User: What surface does this nanobody cover on its target, a DUF1652 domain-containing protein from Pseudomonas?

Target: MDTMSKSELEAVLSNHLPQCAIVCSVNVDSTLSIEVTSPDKHQFTIANVDRRQYCGEAGTSRLVHEILKEMVMSRQSSNLT

Starting nanobody: EVKLVESGGGLVQPGGSLRLSCAASGFTSSRILMGWYRQTPGKQRDLVADILNAESISYGDSVKGRFTISRDNTKNTVYLQMNSLKPEDTAVYYCAALDFGGTFYLYWGQGTQVTVSS

In silico complex, binder last:
């Protein structure tokens, strides 16, 4: 069937990350930009997401993993000692 | 209180193997991204491997095919099997945990030295 709509993906991601604010926007090339705000107010964006790569439960889990990975990498850059 | 304890580092010859362990305790949820990072002096910590679950694992490009991350949820422990070690793998290896079901705080262990030298 069809890939998830922007709104459907926002809902699925929000269910997996209920403490985060998730906002998706559609780029001109039909990829998504996903803006994530964590409860500690850390914010970042994952660009150029191809919805076709993230179908189903396994695909959603991989996307959640990518979001969390970017969250660590972003914080690590600001957390240098 | 959250605690990460690394073990298994040491000195090994090129081509050798080591297995790192990270024991985690004190988390209030099961929603934890765990992984291994490494750092050489003057540089940021680089991703070595992380694991969300058995079906969702990432590796740094320079370690793919040589390192394997695994997780034992019954012991809340993450392992890093390092094979075919090279001198450029020499670094302090850190366990990290992001609690995305609770505090959203990023926790780090104290690090374990891995030295690959003839």
């Amino acid at each position: 069937m069809d890939t998830m709509s922007k709104s459907e993906l926002e809902a699925v991601l929000s269910n997996h990350l209920p403490q985060c604010a998730i906002v998706c926007s559609v780029n001109v090339d039909s990829t998504l930009s996903i803006e994530v705000t964590s409860p500690d107010k850390h914010q970042f964006t994952i660009a150029n997401v191809d919805r076709r790569q993230y179908c189903g439960e396994a695909g959603t889990s991989r996307l959640v993993h990518e979001i969390l990975k970017e969250m660590v990498m972003s914080r690590q850059s600001s957390n240098l000692t | 209180e959250v605690k990460l304890v690394e073990s298994g580092g040491g000195l090994v010859q090129p081509g050798g193997s080591l297995r790192l362990s990270c024991a985690a305790s004190g988390f209030t949820s099961s929603r934890i991204l765990m992984g291994w990072y490494r750092q050489t002096p003057g540089k940021q910590r680089d991703l070595v491997a992380d694991i969300l679950n058995a079906e969702s694992i990432s590796y740094g490009d320079s370690v793919k095919g040589r390192f394997t991350i695994s997780r034992d949820n019954t012991k809340n422990t993450v392992y890093l099997q390092m094979n075919s070690l090279k001198p450029e793998d020499t670094a302090v290896y850190y366990c990290a945990a992001l609690d995305f079901g609770g505090t959203f705080y990023l926790y780090w262990g104290q690090g374990t030295q891995v030295t690959v030298s003839s």

Reply: It covers a mostly helical face. The target's Leu68, Met71 and Val72 form a hydrophobic strip, bordered by the polar His65, Lys69, Arg75 and Gln76 and by loops around Gln19 and Pro39. All structures and outcomes here are computed, and none comes from a binding experiment. Numbering runs sequentially along each chain, without an antibody scheme. Each variant is compared with the baseline, the best design so far.

User: What does G102D do in CDR3?

Reply: The binder's Gly102 only grazes target Gln19. The swap is predicted to be beneficial and enters the baseline. Aspartate has just as little contact, while binder Asp50 and Ser58 now lean on target Lys69, and binder Leu52 on target Leu68. The benefit may therefore be indirect.

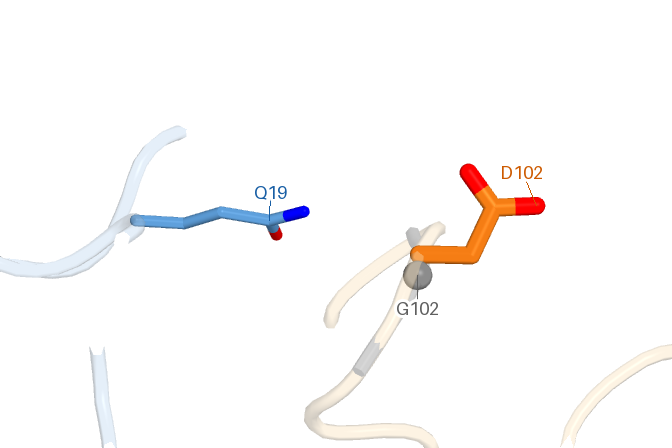
G102D beside target Gln19, with the old side chain gray, the new one orange and target residues blue. In every panel, a dashed line is a polar contact in that particular model; the description keeps to bonds found in a majority of the models.

User: And G101A, next door?

Reply: Gly101 hydrogen-bonds through its backbone to target Gln19. Alanine is predicted to be neutral, so glycine stays. The new residue has no lasting target contact, suggesting that the bond is dispensable.

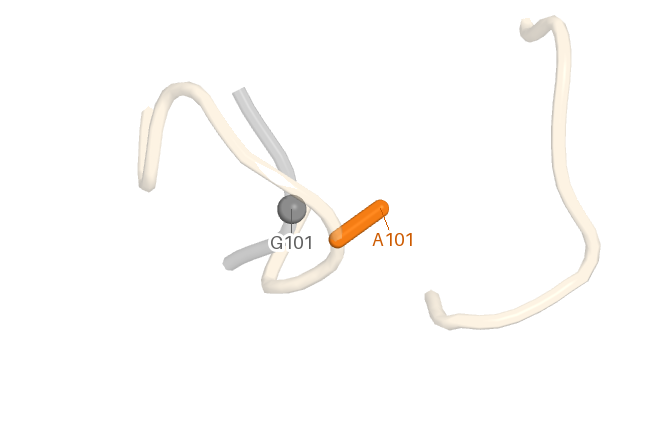
G101A, with no target residue near enough to draw.

User: What about D50Q in CDR2?

Reply: Asp50 hydrogen-bonds to target His65 and rests against both it and Lys69. This variant is predicted to be strongly deleterious. Glutamine still meets Lys69 but loses His65. A short, negatively charged side chain probably suits the histidine and lysine better than a longer, neutral amide.

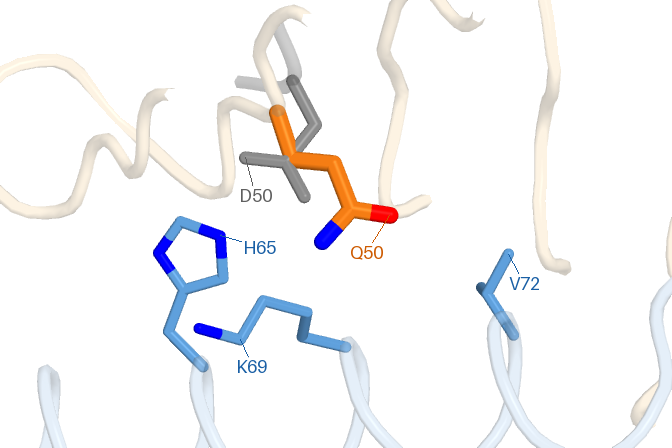
D50Q with target His65, Lys69 and Val72.

User: How does L33V fare in CDR1?

Reply: Leu33 sits against target Leu68, and shortening it is predicted to be deleterious. Valine still reaches Leu68, but binder Leu98 no longer does. Leucine's extra length may help hold this hydrophobic cluster together.

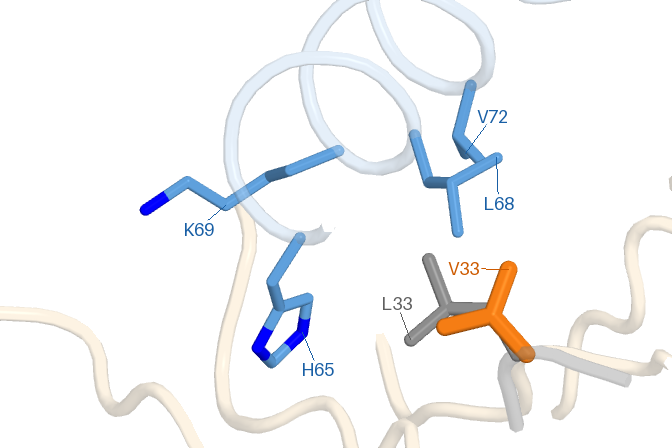
L33V among target His65, Leu68, Lys69 and Val72.

User: What happens with F104Y?

Reply: Phe104, in CDR3, touches target Gln19, Cys20, Ser38, Pro39 and Met71, and its backbone hydrogen-bonds to Arg75. The predicted effect is neutral, leaving the baseline unchanged. Tyrosine keeps all those contacts, so its hydroxyl seems to fit without adding anything.

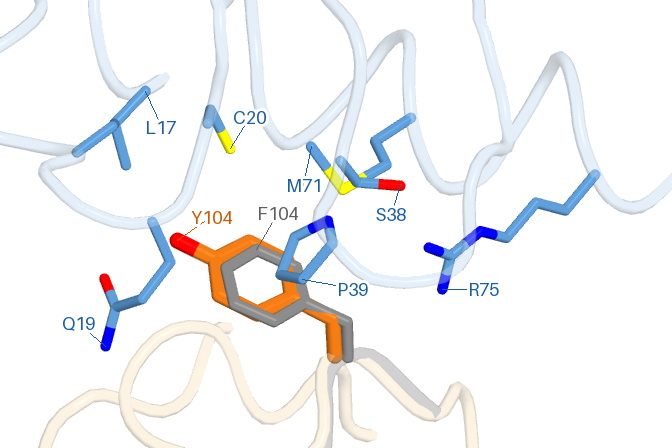
F104Y surrounded by target Gln19, Cys20, Ser38, Pro39, Met71 and Arg75.

User: And S58W in CDR2?

Reply: Ser58 lies against target Lys69 and hydrogen-bonds to it. Tryptophan is predicted to be neutral and is not adopted. It touches the lysine without the bond, so either that bond matters little or the large ring compensates.

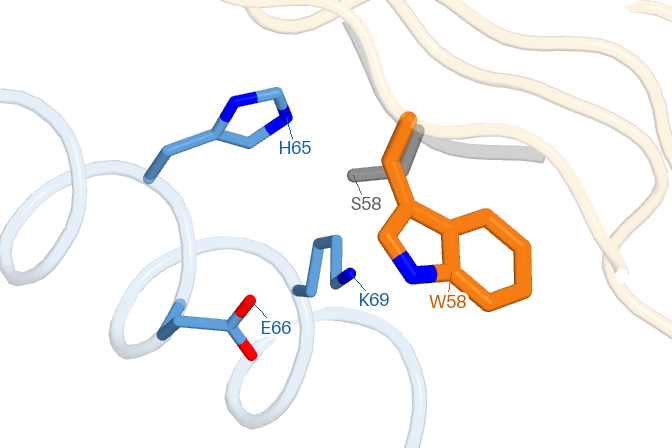
S58W near target His65, Glu66 and Lys69.

User: What does F104R do?

Reply: Phe104 spans the target patch from Gln19 and Cys20 to Ser38, Pro39 and Met71. Arginine here is predicted to be deleterious. It retains only Pro39 and loses the backbone bond to target Arg75. A flexible, charged chain probably suits this partly nonpolar patch poorly.

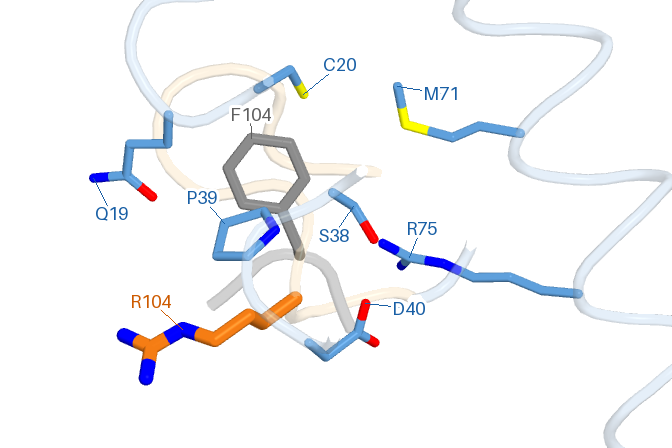
F104R with target Cys20, Pro39, Asp40, Met71 and Arg75.

User: How about L106G, further along CDR3?

Reply: Leu106 presses on target Val72 and Arg75. Removing its side chain is predicted to be deleterious. Glycine merely brushes Arg75, likely leaving Val72 less covered and the binder's backbone looser.

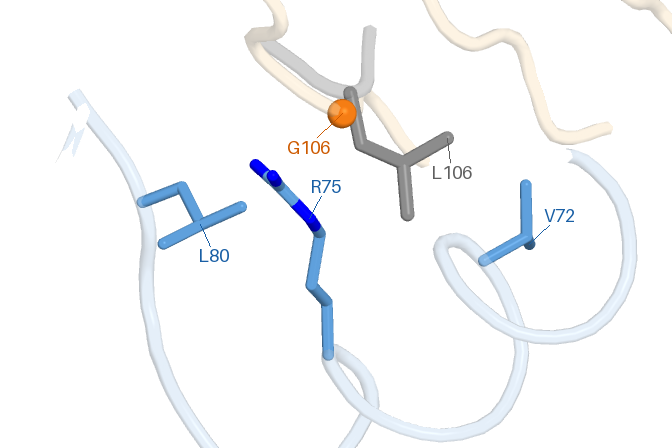
L106G beside target Val72, Arg75 and Leu80.

User: What is the effect of F100D?

Reply: Phe100, also in CDR3, nestles against target Leu17 and Leu68. A strongly deleterious effect is predicted. Aspartate loses both leucines and only skims target Gln19. The likely cost is trading hydrophobic burial for a charge that prefers water.

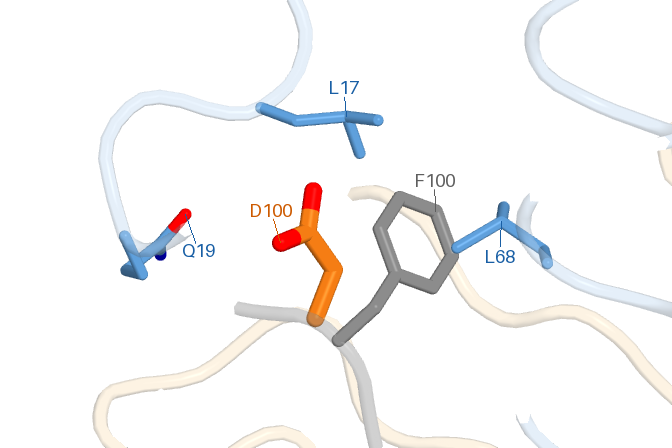
F100D with target Leu17, Gln19 and Leu68.

User: And G101Q?

Reply: Gly101 offers its backbone hydrogen bond to target Gln19. This swap is predicted to be neutral, and glycine remains. Glutamine makes only glancing contact with Gln19. As with alanine, the bond goes at no evident cost, which suggests a tolerant position.

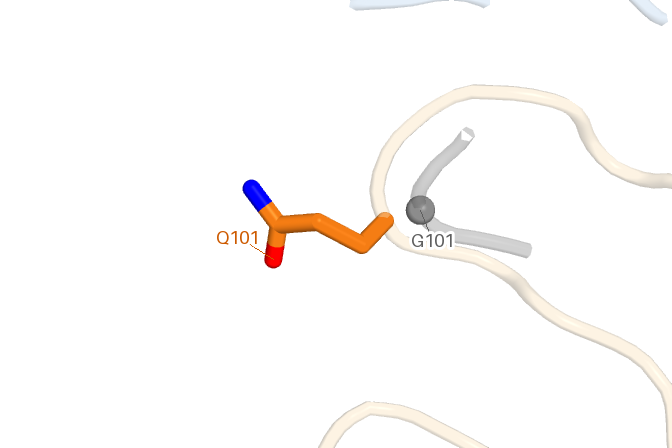
G101Q, with no target residue within drawing distance.

User: What does S56D do in CDR2?

Reply: Ser56 hydrogen-bonds to target His65. Aspartate is predicted to be beneficial, so S56D joins G102D in the baseline. It fits against target Ser61 and His65 and hydrogen-bonds to Ser61, as binder Asn53 now does too. The carboxylate plausibly extends the polar network along the helix, although binder Asp50 sits less closely against His65.

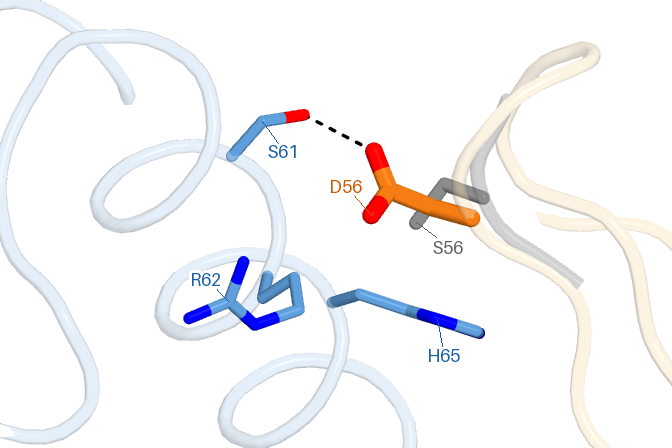
S56D facing target Ser61, Arg62 and His65.

User: How does F104P fare?

Reply: Phe104 covers target Gln19, Cys20, Ser38, Pro39 and Met71, with its backbone bonded to Arg75. The swap is predicted to be beneficial and is carried forward with G102D+S56D. Proline keeps only Cys20 and Met71. Elsewhere, binder Arg31 moves its hydrogen bond from the backbone of target His16 to that of Asn15 and gains contact with target Pro18. With less direct contact at position 104, the benefit may come from proline restricting the shape of CDR3.

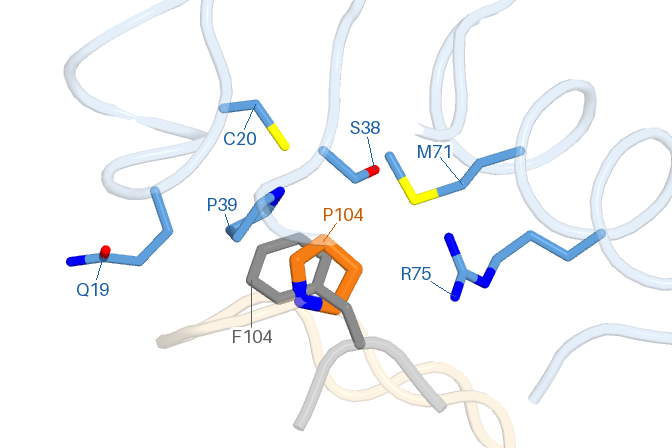
F104P among target Gln19, Cys20, Ser38, Pro39, Met71 and Arg75.

User: What about F100R?

Reply: The ring of Phe100 lies on target Leu17 and Leu68. Replacing it with arginine is predicted to be strongly deleterious. Both leucines are still touched, so those contacts alone do not explain the result. Holding a charged group against a hydrophobic surface is the probable penalty.

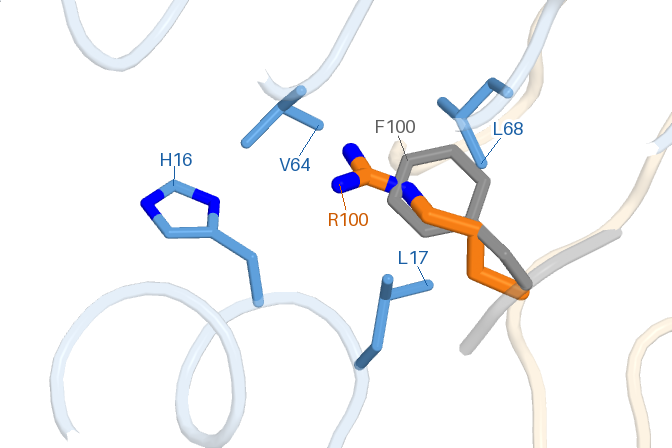
F100R with target His16, Leu17, Val64 and Leu68.

User: And F100V?

Reply: Phe100 bridges the same target leucines. Valine is predicted to be deleterious. It keeps Leu68 and adds a backbone hydrogen bond to target Gln19, but loses Leu17. The setback is milder than with the charged residues, suggesting that both nonpolar character and size matter.

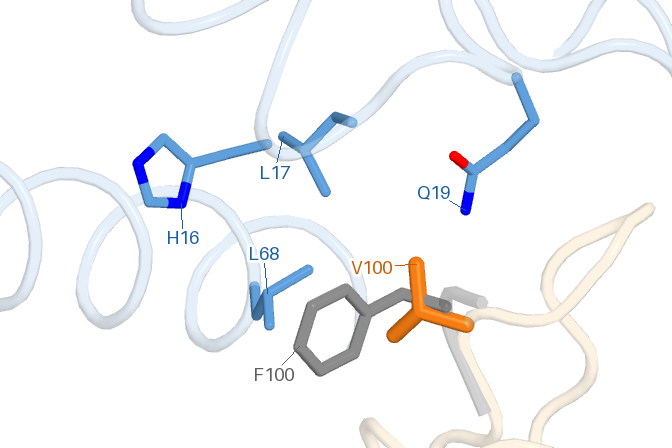
F100V near target His16, Leu17, Gln19 and Leu68.

User: What happens with D56V?

Reply: Asp56 hydrogen-bonds to target Ser61 and contacts His65. The prediction for this variant is strongly deleterious. Valine touches only His65, and binder Asn53 also loses its bond to Ser61. Farther away, binder Tyr105 and Leu106 lose interactions with target Thr81. Unlike serine or aspartate, valine has no side-chain group for hydrogen bonding, which this site appears to need.

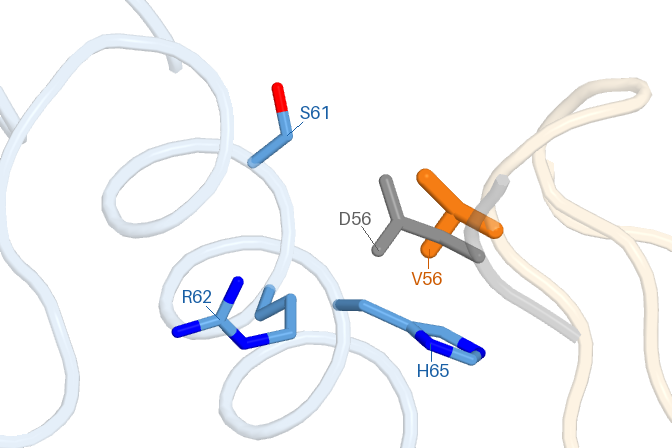
D56V facing target Ser61, Arg62 and His65.

User: What does R31L do in CDR1?

Reply: Arg31 hydrogen-bonds to the backbone of target Asn15 and rests on Pro18. Leucine is predicted to be deleterious. It gives up both and contacts target Leu68 instead. That hydrophobic contact apparently cannot replace arginine's long polar reach to the target backbone.

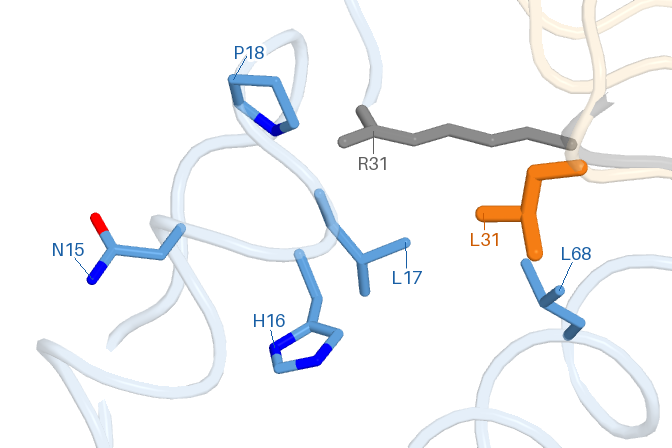
R31L with target Asn15, His16, Leu17, Pro18 and Leu68.

User: How about S58Q?

Reply: Ser58 touches and hydrogen-bonds to target Lys69. The change is predicted to be neutral, so the baseline keeps serine. Glutamine transfers both interactions to target His65, perhaps an even trade between polar partners.

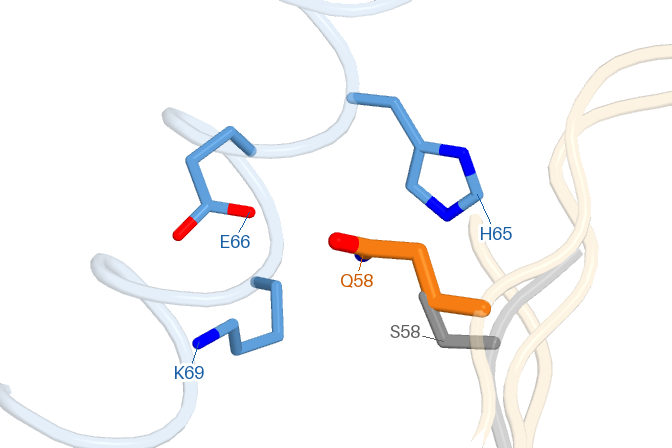
S58Q beside target His65, Glu66 and Lys69.

User: And Y105H in CDR3?

Reply: Tyr105 leans on target Thr81. Histidine is predicted to be neutral and is not carried forward. It makes the same contact and nothing else shifts, so either ring seems adequate.

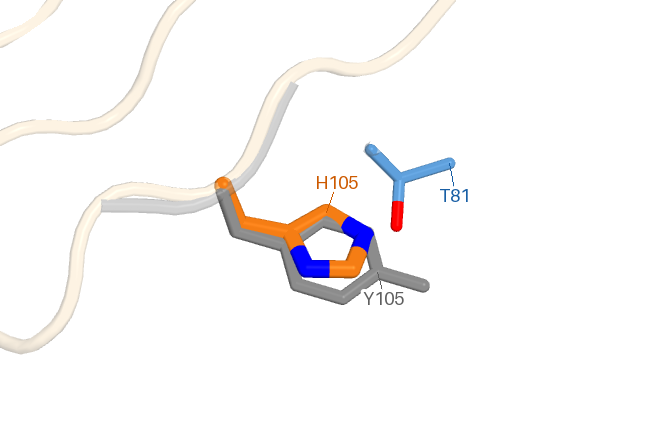
Y105H next to target Thr81.

User: What is the effect of P104L?

Reply: Pro104 tucks against target Cys20 and Met71. This swap is predicted to be strongly deleterious. Leucine keeps both, adds target Ser38 and Pro39, and restores the backbone bond to Arg75. However, binder Leu106 loses its backbone pairing with target Thr81, binder Thr103 leaves Pro39, and binder Arg31 leaves target Pro18. Loop shape may matter more here than how much the side chain touches.

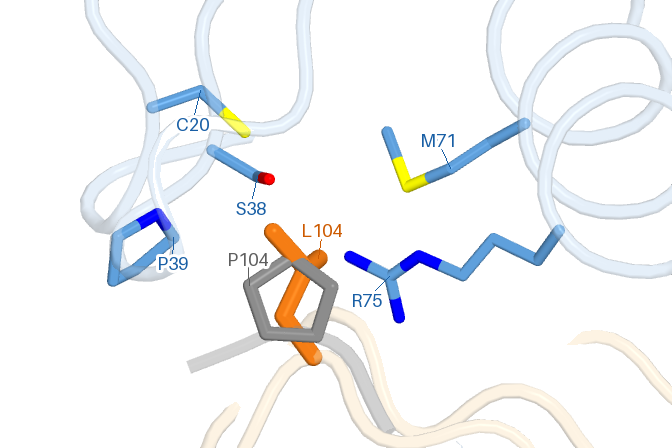
P104L among target Cys20, Ser38, Pro39, Met71 and Arg75.

User: Which design comes out best overall?

Reply: The variant carrying S56D+G102D+F104P. Together these swaps are predicted to be strongly beneficial relative to the start, and the interface is modelled with confidence.

Its sequence: EVKLVESGGGLVQPGGSLRLSCAASGFTSSRILMGWYRQTPGKQRDLVADILNAEDISYGDSVKGRFTISRDNTKNTVYLQMNSLKPEDTAVYYCAALDFGDTPYLYWGQGTQVTVSS

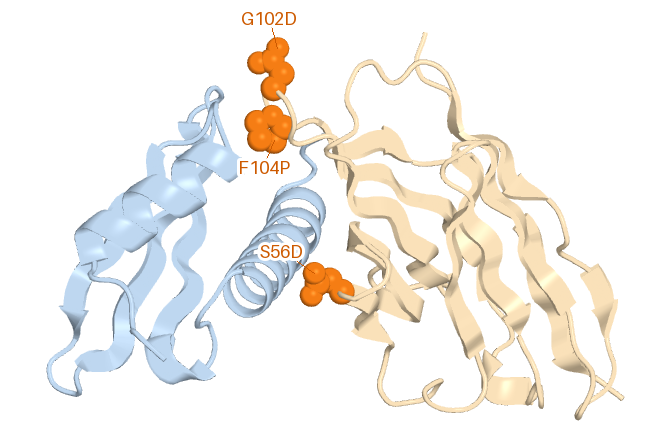
The whole final complex, with the target pale blue, the binder pale orange and the side chains that differ from the start as orange spheres.

User: So what does this target want from a binder?

Reply: The predictions favor substantial nonpolar side chains over the hydrophobic center: binder Phe100 on target Leu17 and Leu68, binder Leu33 on Leu68, and binder Leu106 on target Val72. Around that center they favor polar partners: binder Asp50 at target His65 and Lys69, binder Asp56 at target Ser61, and binder Arg31 reaching the target backbone near Asn15.

In CDR3 they prefer proline at 104 and aspartate at 102, possibly through effects on loop shape. Binder positions 58, 101 and 105 tolerate the swaps tried, with no predicted gain.

For predicted binding, the main things to avoid in the binder are a charge at 100, glutamine at 50, valine at 56 and leucine in place of Pro104. Smaller nonpolar residues at 33, 100 or 106, arginine at 104 and leucine at 31 are also disfavored. Extra contacts alone are a poor guide, because each side chain has to suit both the surface it meets and the loop that holds it.